Side-chain swaps in a nanobody against carbohydrate deacetylase

The target is carbohydrate deacetylase: MIKLIVNADDFGLTEGTNYGIIDGHINGLVNSTTMMMNMPGTEHAVHLAKEYKTLGVGVHLVLTAGKPLLGDVPSLVSSDGLFHKQSVVWEGKVNPEEVEREWTAQIEKFLSYGLKPTHLDSHHHVHGLPILHDVLERLAATYNVPIRRCEEERAVRPFSDLFYSDFYADGVTEDYFVKLKERVQGEQTVEIMVHPAYIDPELVKRSSYVMDRVKELRILTESELPEGIELVKF

The starting nanobody, numbered sequentially along its chain, is: QLQLVESGGGLVQAGGSMRLSCAASGFSFLAAMGWHRQAPGKQRELVAKIVDGGTYYDDSVKGRFTISRDNTKNTVYLQMNSLKVEDTAVYYCAAIFSFYDEEPDYWGQGTQVTVSS

Backbone model:
């Protein structure tokens, strides 16, 4: 029996994204999501997380979109006060002590709403950079939660045995979940990263991955799991 | 060679209309295109953005400006109607190459739009 986690990233990004994730949960395969704490849809996502308690909710740690929660993290922002682009982060120019303070603030904000995180991951998978992976491991230990598995670095307490990020753009196929049995052996836990959404203008403002999110939502709500695969219950 | 070439700026009276064009060349794929503007003494701000699946407009221009894209020419347009003095700015065409990027990767040189009262 394969244990499947279908994690919708970007919970909180926009209200349209939030509703798409909830629809993917109620009517589809989405059983897990991770929430961004610095986005216009964050409080809307908090409300939905409390309403739909069967949905597992973790923290989607952010370093590459919007503004930091803290005002005193100068290595994390450009001159306009926004987080750096991914390319700058991958160059290693951020101060890991400031990252730890900022990500701590994001986790603490999540907790302040009375939510208990199922796990941690990061927007744009930035914890694949070794110095940021070390920060995430310290936070995971502090808050006693697992982290999304990363090919670049081994997790001490992984959220799953396998992690696949290829359900994305051209990889969004109608038979993706049917074919999952061919990729996984034995009783492994598998996390699939997904990005379902309904489109709103705020999503267009904040992301270039837009129409394919609607395609993801359609496939996630229309797919049936083959025998031998079951969704993890949270 | 990657290029963004803007055209169509100039002087216009308040209440008037103007159309900006931006032709993109040398790009194999563009996830998004858009228009930003920078008024004197202000920071550059997003005016309008177009992606496959939708458009975005800043509240200050909604209902007056229309962004459109001709994918056969890889060209984006900004139709500006009911222009106001506060629309005076340098307008920049911007491009985003990848679905993973939320910030523009490439900028045009800018075109001045001046709205006189």
């Amino acid at each position: 029996m394969i244990k499947l986690i279908v994690n919708a990233d970007d919970f909180g990004l926009t209200e349209g994204t939030n509703y798409g994730i909830i629809d993917g949960h109620i009517n589809g395969l989405v059983n897990s999501t991770t929430m961004m704490m610095n986005m216009p849809g964050t409080e809307h996502a908090v409300h939905l997380a409390k309403e739909y308690k069967t949905l597992g909710v973790g923290v989607h740690l952010v370093l590459t979109a919007g503004k930091p929660l803290l005002g005193d993290v100068p290595s994390l922002v450009s001159s306009d006060g926004l987080f750096h682009k991914q390319s700058v982060v991958w160059e290693g120019k951020v101060n890991p002590e400031e990252v730890e303070r900022e990500w701590t603030a994001q986790i603490e904000k999540f907790l302040s709403y009375g939510l208990k995180p199922t796990h941690l991951d990061s927007h744009h998978h930035v914890h694949g950079l070794p110095i940021l992976h070390d920060v995430l491991e310290r936070l995971a230990a502090t808050y006693n939660v697992p982290i999304r598995r990363c090919e670049e670095e081994r997790a001490v307490r992984p959220f799953s045995d396998l992690f696949y990020s290829d359900f994305y753009a051209d990889g969004v196929t109608e038979d993706y979940f049917v074919k999952l049995k061919e990729r996984v052996q034995g009783e492994q836990t598998v996390e699939i990263m997904v990005h379902p959404a309904y489109i709103d203008p705020e999503l267009v403002k904040r992301s270039s991955y837009v129409m394919d999110r609607v395609k993801e939502l359609r496939i996630l709500t229309e797919s049936e799991l083959p025998e031998g695969i079951e969704l993890v219950k949270f | 060679q990657l290029q963004l070439v803007e055209s169509g700026g100039g002087l216009v009276q308040a209440g008037g209309s103007m159309r900006l064009s931006c032709a993109a060349s040398g790009f194999s794929f563009l996830a998004a295109m858009g228009w930003h503007r920078q008024a004197p003494g202000k920071q550059r701000e997003l005016v309008a953005k177009i992606v496959d699946g939708g458009t975005y407009y800043d509240d200050s221009v909604k209902g007056r400006f229309t962004i459109s894209r001709d994918n056969t020419k890889n060209t984006v347009y900004l139709q500006m109607n009911s222009l106001k003095v506060e629309d005076t700015a340098v307008y920049y065409c911007a491009a985003i190459f990848s679905f993973y990027d939320e910030e523009p990767d490439y900028w045009g040189q800018g075109t001045q739009v001046t709205v006189s009262s």

All structures and outcomes described here are predicted by computation, and none has been measured.

The first trial, p.Gly54Glu in the nanobody's CDR2, gives a large predicted loss. Gly54 only grazes target Val204, and with glutamate there the nanobody cannot be placed on the target with confidence. The neighboring surface is largely nonpolar, so the cost of burying a charge is a plausible cause. The starting sequence remains the working design.

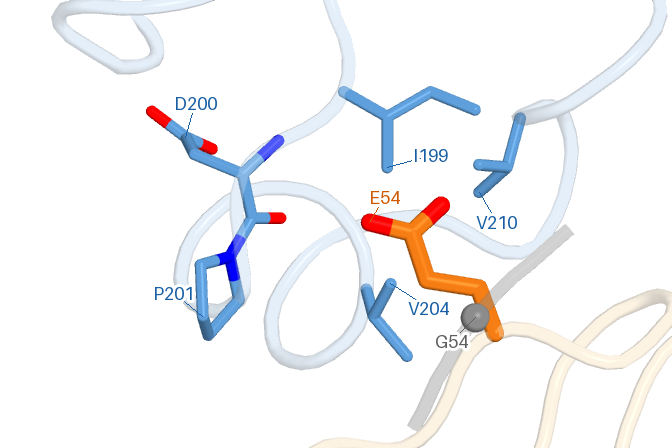
The p.Gly54Glu variant laid onto the earlier pose, with the old residue in gray, the new side chain in orange and target Ile199, Asp200, Pro201, Val204 and Val210 in blue. The close-ups each come from a single predicted structure, whose polar contacts are dashed; only those that persist from model to model count as bonds in the text.

At the same position, p.Gly54Leu gives a large predicted gain. Where glycine offered almost nothing, leucine rests against target Ile199, Val204 and Met211, and binder Asp52 acquires a hydrogen bond to the Met211 backbone. Leucine probably fills a hydrophobic patch and steadies the adjoining part of CDR2. The swap enters the working design.

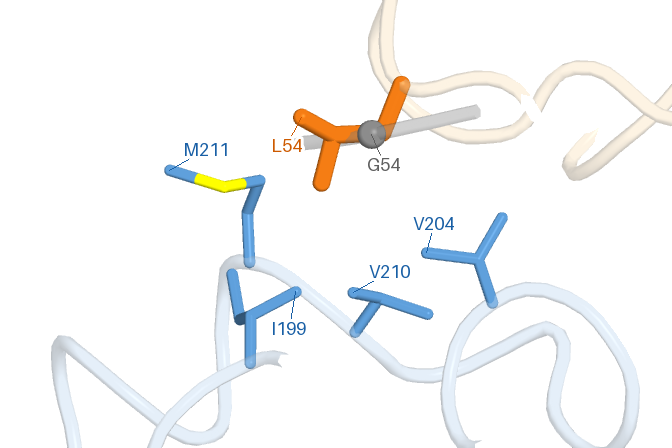
The swap p.Gly54Leu beside target Ile199, Val204, Val210 and Met211.

In CDR1, p.Ser28Thr is computed to be roughly neutral. Neither serine nor threonine keeps a lasting contact with the target, so the added methyl group appears to have nothing to act on. Ser28 stays.

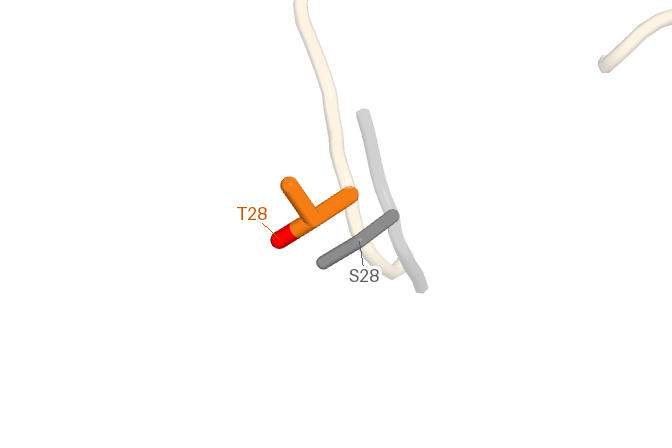
The swap p.Ser28Thr, with no target residue near enough to be drawn.

The CDR3 swap p.Phe99Lys brings a predicted gain. Phenylalanine lies against target Tyr168, Ala169 and Tyr209, and its backbone forms a hydrogen bond with Ser208. Lysine keeps only the Tyr209 contact but adds a salt bridge to target Asp212. Its long hydrocarbon stem can lie along an aromatic ring while its tip reaches a carboxylate, which seems to outweigh the contacts given up. Lys99 is carried forward.

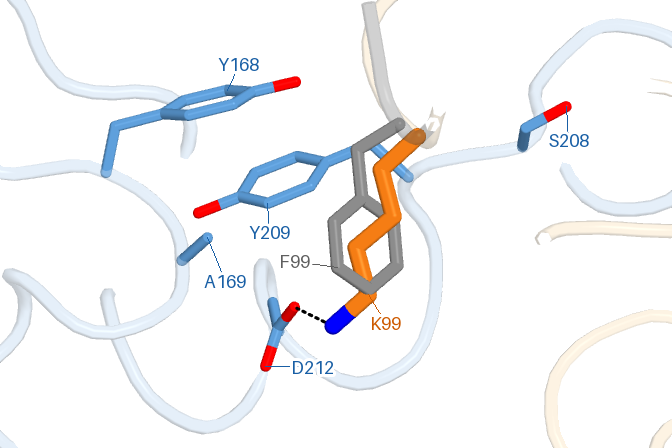
The swap p.Phe99Lys among target Tyr168, Ala169, Ser208, Tyr209 and Asp212.

Back in CDR2, p.Asp52Leu is computed to be strongly unfavorable. Aspartate both touches target Met211 and forms a hydrogen bond with its backbone, whereas the leucine variant has no reliable modelled placement. Leucine is of similar size but its side chain cannot accept a hydrogen bond, which suggests that the polar link matters. The working design keeps Asp52.

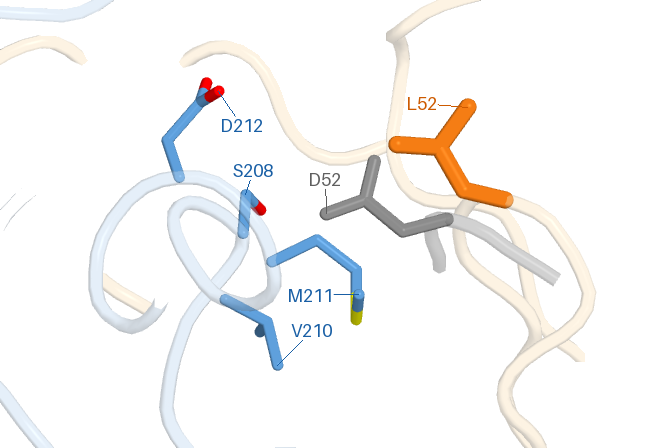
The p.Asp52Leu variant laid onto the earlier pose, near target Ser208, Val210, Met211 and Asp212.

A predicted loss follows p.Asp105Tyr in CDR3. The salt bridge from aspartate to target Lys85 gives way to a glancing contact from tyrosine. Binder Lys99 gains a backbone hydrogen bond to target Tyr168, but this apparently does not repay the missing charge pair, and the swap is dropped.

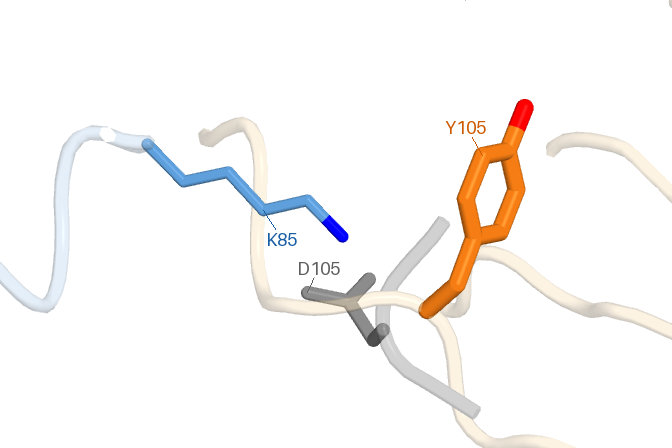
The swap p.Asp105Tyr next to target Lys85.

The trial of p.Tyr56Gln, in CDR2, ends in a large predicted loss. Tyrosine lies across Val204 and Lys205 on a target helix, while the glutamine variant yields no trustworthy arrangement of the complex. A smaller, flexible amide probably cannot cover the valine and the lysine's stem as a broad ring does. Tyr56 is retained.

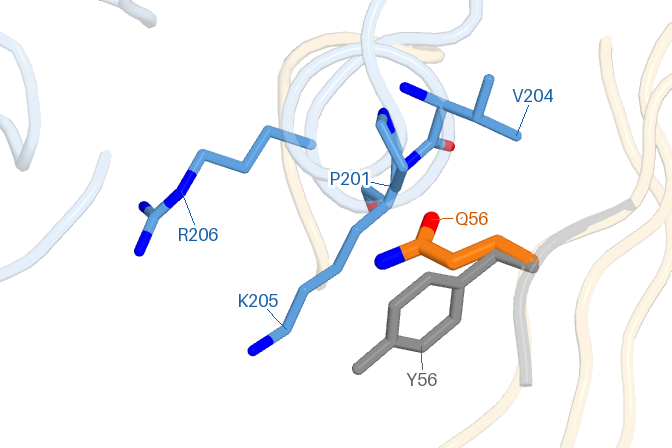
The p.Tyr56Gln variant laid onto the earlier pose, near target Pro201, Val204, Lys205 and Arg206.

In CDR3, p.Tyr100Glu is computed to be favorable. Both residues form hydrogen bonds to target Gln86 and His124 through their own backbone, and both touch Tyr168, but glutamate gives up the ring's packing against His124. The backbone bonds may be why the position tolerates so different a side chain, although the contacts do not explain the gain. Glu100 joins Leu54 and Lys99 in the working design.

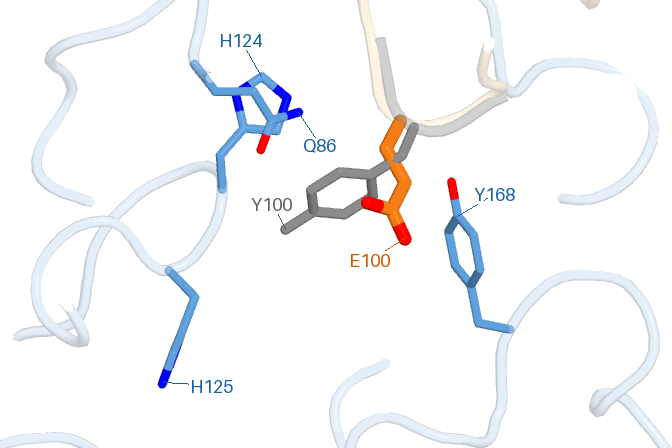
The swap p.Tyr100Glu with target Gln86, His124, His125 and Tyr168.

With p.Asp52Thr, the result is a large predicted loss. Threonine holds no stable contact with the target, so both links from this position to Met211 disappear. Binder Leu54 picks up target Val210, while binder Lys49 stops leaning on target Lys205. Polarity alone seems insufficient, perhaps because threonine's hydroxyl lacks the reach and charge of the carboxylate. The swap is set aside.

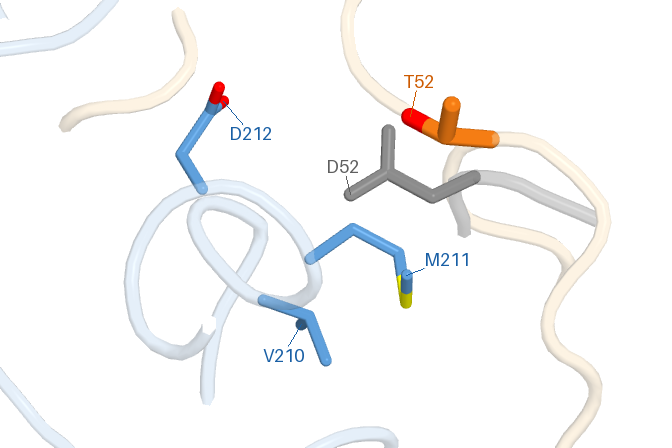
The swap p.Asp52Thr near target Val210, Met211 and Asp212.

The swap p.Leu54Val is computed to be strongly unfavorable. Valine still meets target Val204 and Met211 but, being one carbon shorter, no longer reaches Ile199. Elsewhere, binder Asp52 comes close to the like charge of target Asp212, and binder Asp101 loses its hydrogen bond to target Gln86, although binder Tyr56 gains contact with target Pro201. Taken with glycine and glutamate, valine suggests that this position needs length as well as hydrophobicity. Leu54 stays.

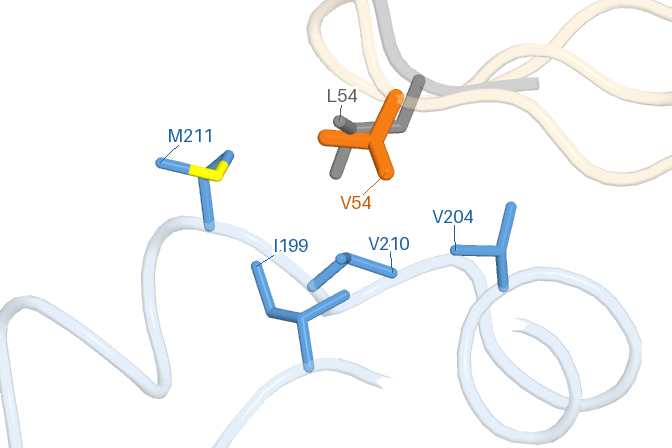
The swap p.Leu54Val beside target Ile199, Val204, Val210 and Met211.

In CDR3, p.Pro104Glu produces a predicted loss. The proline backbone forms a hydrogen bond with target Lys85, which glutamate merely brushes despite its complementary charge. The rigid proline ring may hold the loop in a shape that presents its carbonyl to the lysine. The working design is unchanged.

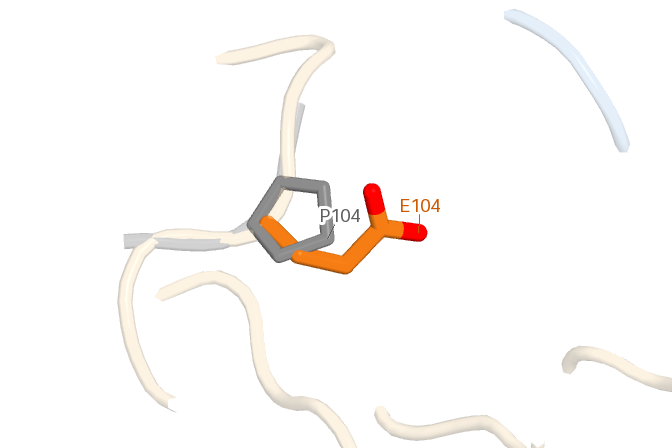
The swap p.Pro104Glu, with no target residue close enough to be drawn.

A large predicted loss comes with p.Asp52Gly. Glycine keeps neither the hydrogen bond nor the packing that aspartate makes with target Met211, and a new contact between binder Gln43 and target Asp80 does not appear to compensate. Leucine, threonine and glycine differ widely but all lack the carboxylate, the simplest explanation for their shared outcome. Asp52 is again retained.

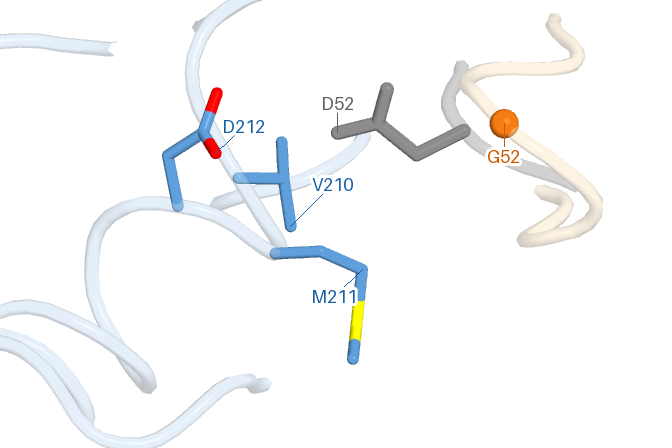
The swap p.Asp52Gly near target Val210, Met211 and Asp212.

The trial of p.Tyr56Leu is computed to be unfavorable. Leucine keeps the contact with target Lys205 but trades Val204 for Pro201, and binder Lys49 loses its packing against Lys205. The loss is milder than with glutamine, suggesting that a nonpolar side chain does part of the aromatic ring's job. Tyrosine remains in place.

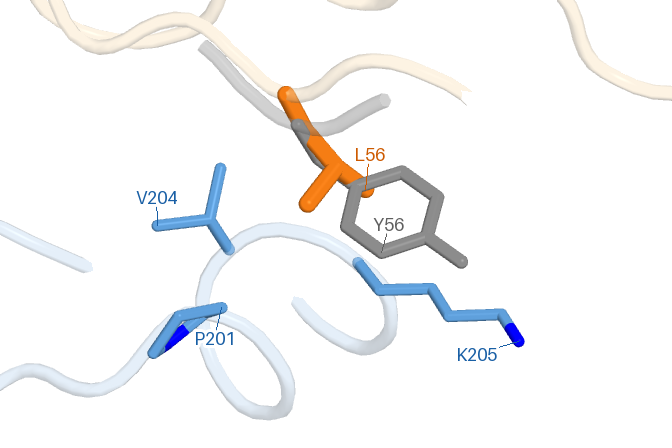
The swap p.Tyr56Leu with target Pro201, Val204 and Lys205.

Also in CDR2, p.Val51Leu gives a predicted loss. Valine nestles among target Val204, Ser208 and Val210, and leucine keeps only the latter two. The hydrogen bonds from binder Asp52 to target Met211 and from binder Asp101 to target Gln86 also go, as does the packing of binder Lys49 against target Lys205. The larger side chain may crowd a snug site and shift its neighbors. The swap is not kept.

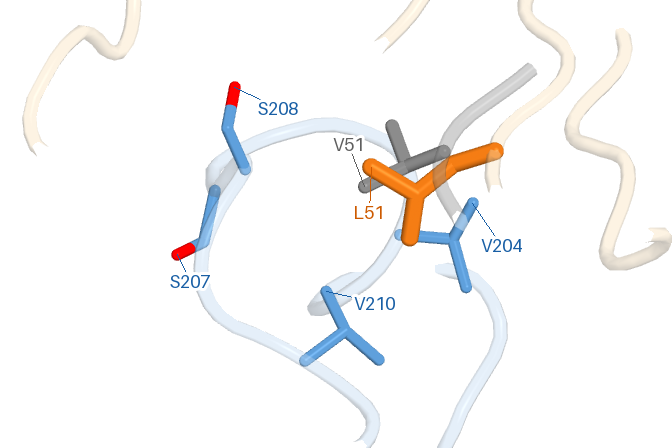
The swap p.Val51Leu among target Val204, Ser207, Ser208 and Val210.

The best design overall is therefore p.Gly54Leu/p.Phe99Lys/p.Tyr100Glu, a large predicted gain over the start, with a confidently modelled interface. Its sequence is: QLQLVESGGGLVQAGGSMRLSCAASGFSFLAAMGWHRQAPGKQRELVAKIVDGLTYYDDSVKGRFTISRDNTKNTVYLQMNSLKVEDTAVYYCAAIFSKEDEEPDYWGQGTQVTVSS

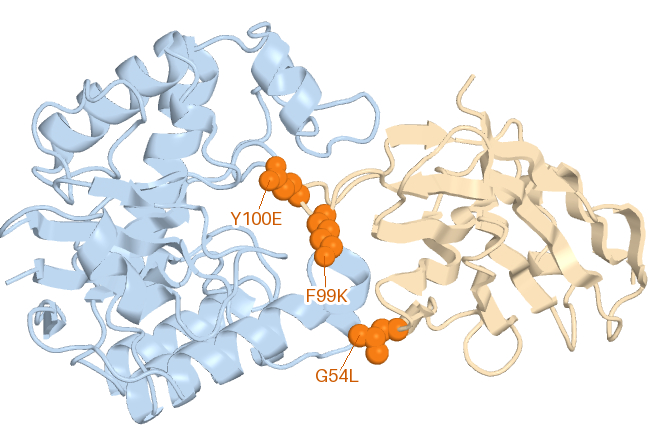
The whole final complex, with the target in pale blue, the binder in pale orange and the side chains of p.Gly54Leu/p.Phe99Lys/p.Tyr100Glu as orange spheres.

Against this target, the predictions favor a CDR2 closely fitted to the nonpolar surface of Ile199, Val204, Val210 and Met211. On the binder, that means a compact valine at 51, a hydrophobic side chain with leucine's reach at 54 and an aromatic ring at 56. Hydrogen bonds to the target backbone accompany this packing, from binder Asp52 to Met211 and from binder Lys49, which no trial varies, to Val204, Lys205 and Ser207.

In CDR3, the predictions favor lysine at 99 to pair with target Asp212, glutamate over tyrosine at 100, and Pro104 and Asp105 to hold target Lys85. Binder Asp101 and Glu102, also never varied, add hydrogen bonds to target Gln86, Ser208 and His123. The changes to avoid, if predicted binding is to be preserved, are replacing Asp52, putting a short or acidic residue at 54, removing the ring at 56, adding bulk at 51 and breaking either link to target Lys85.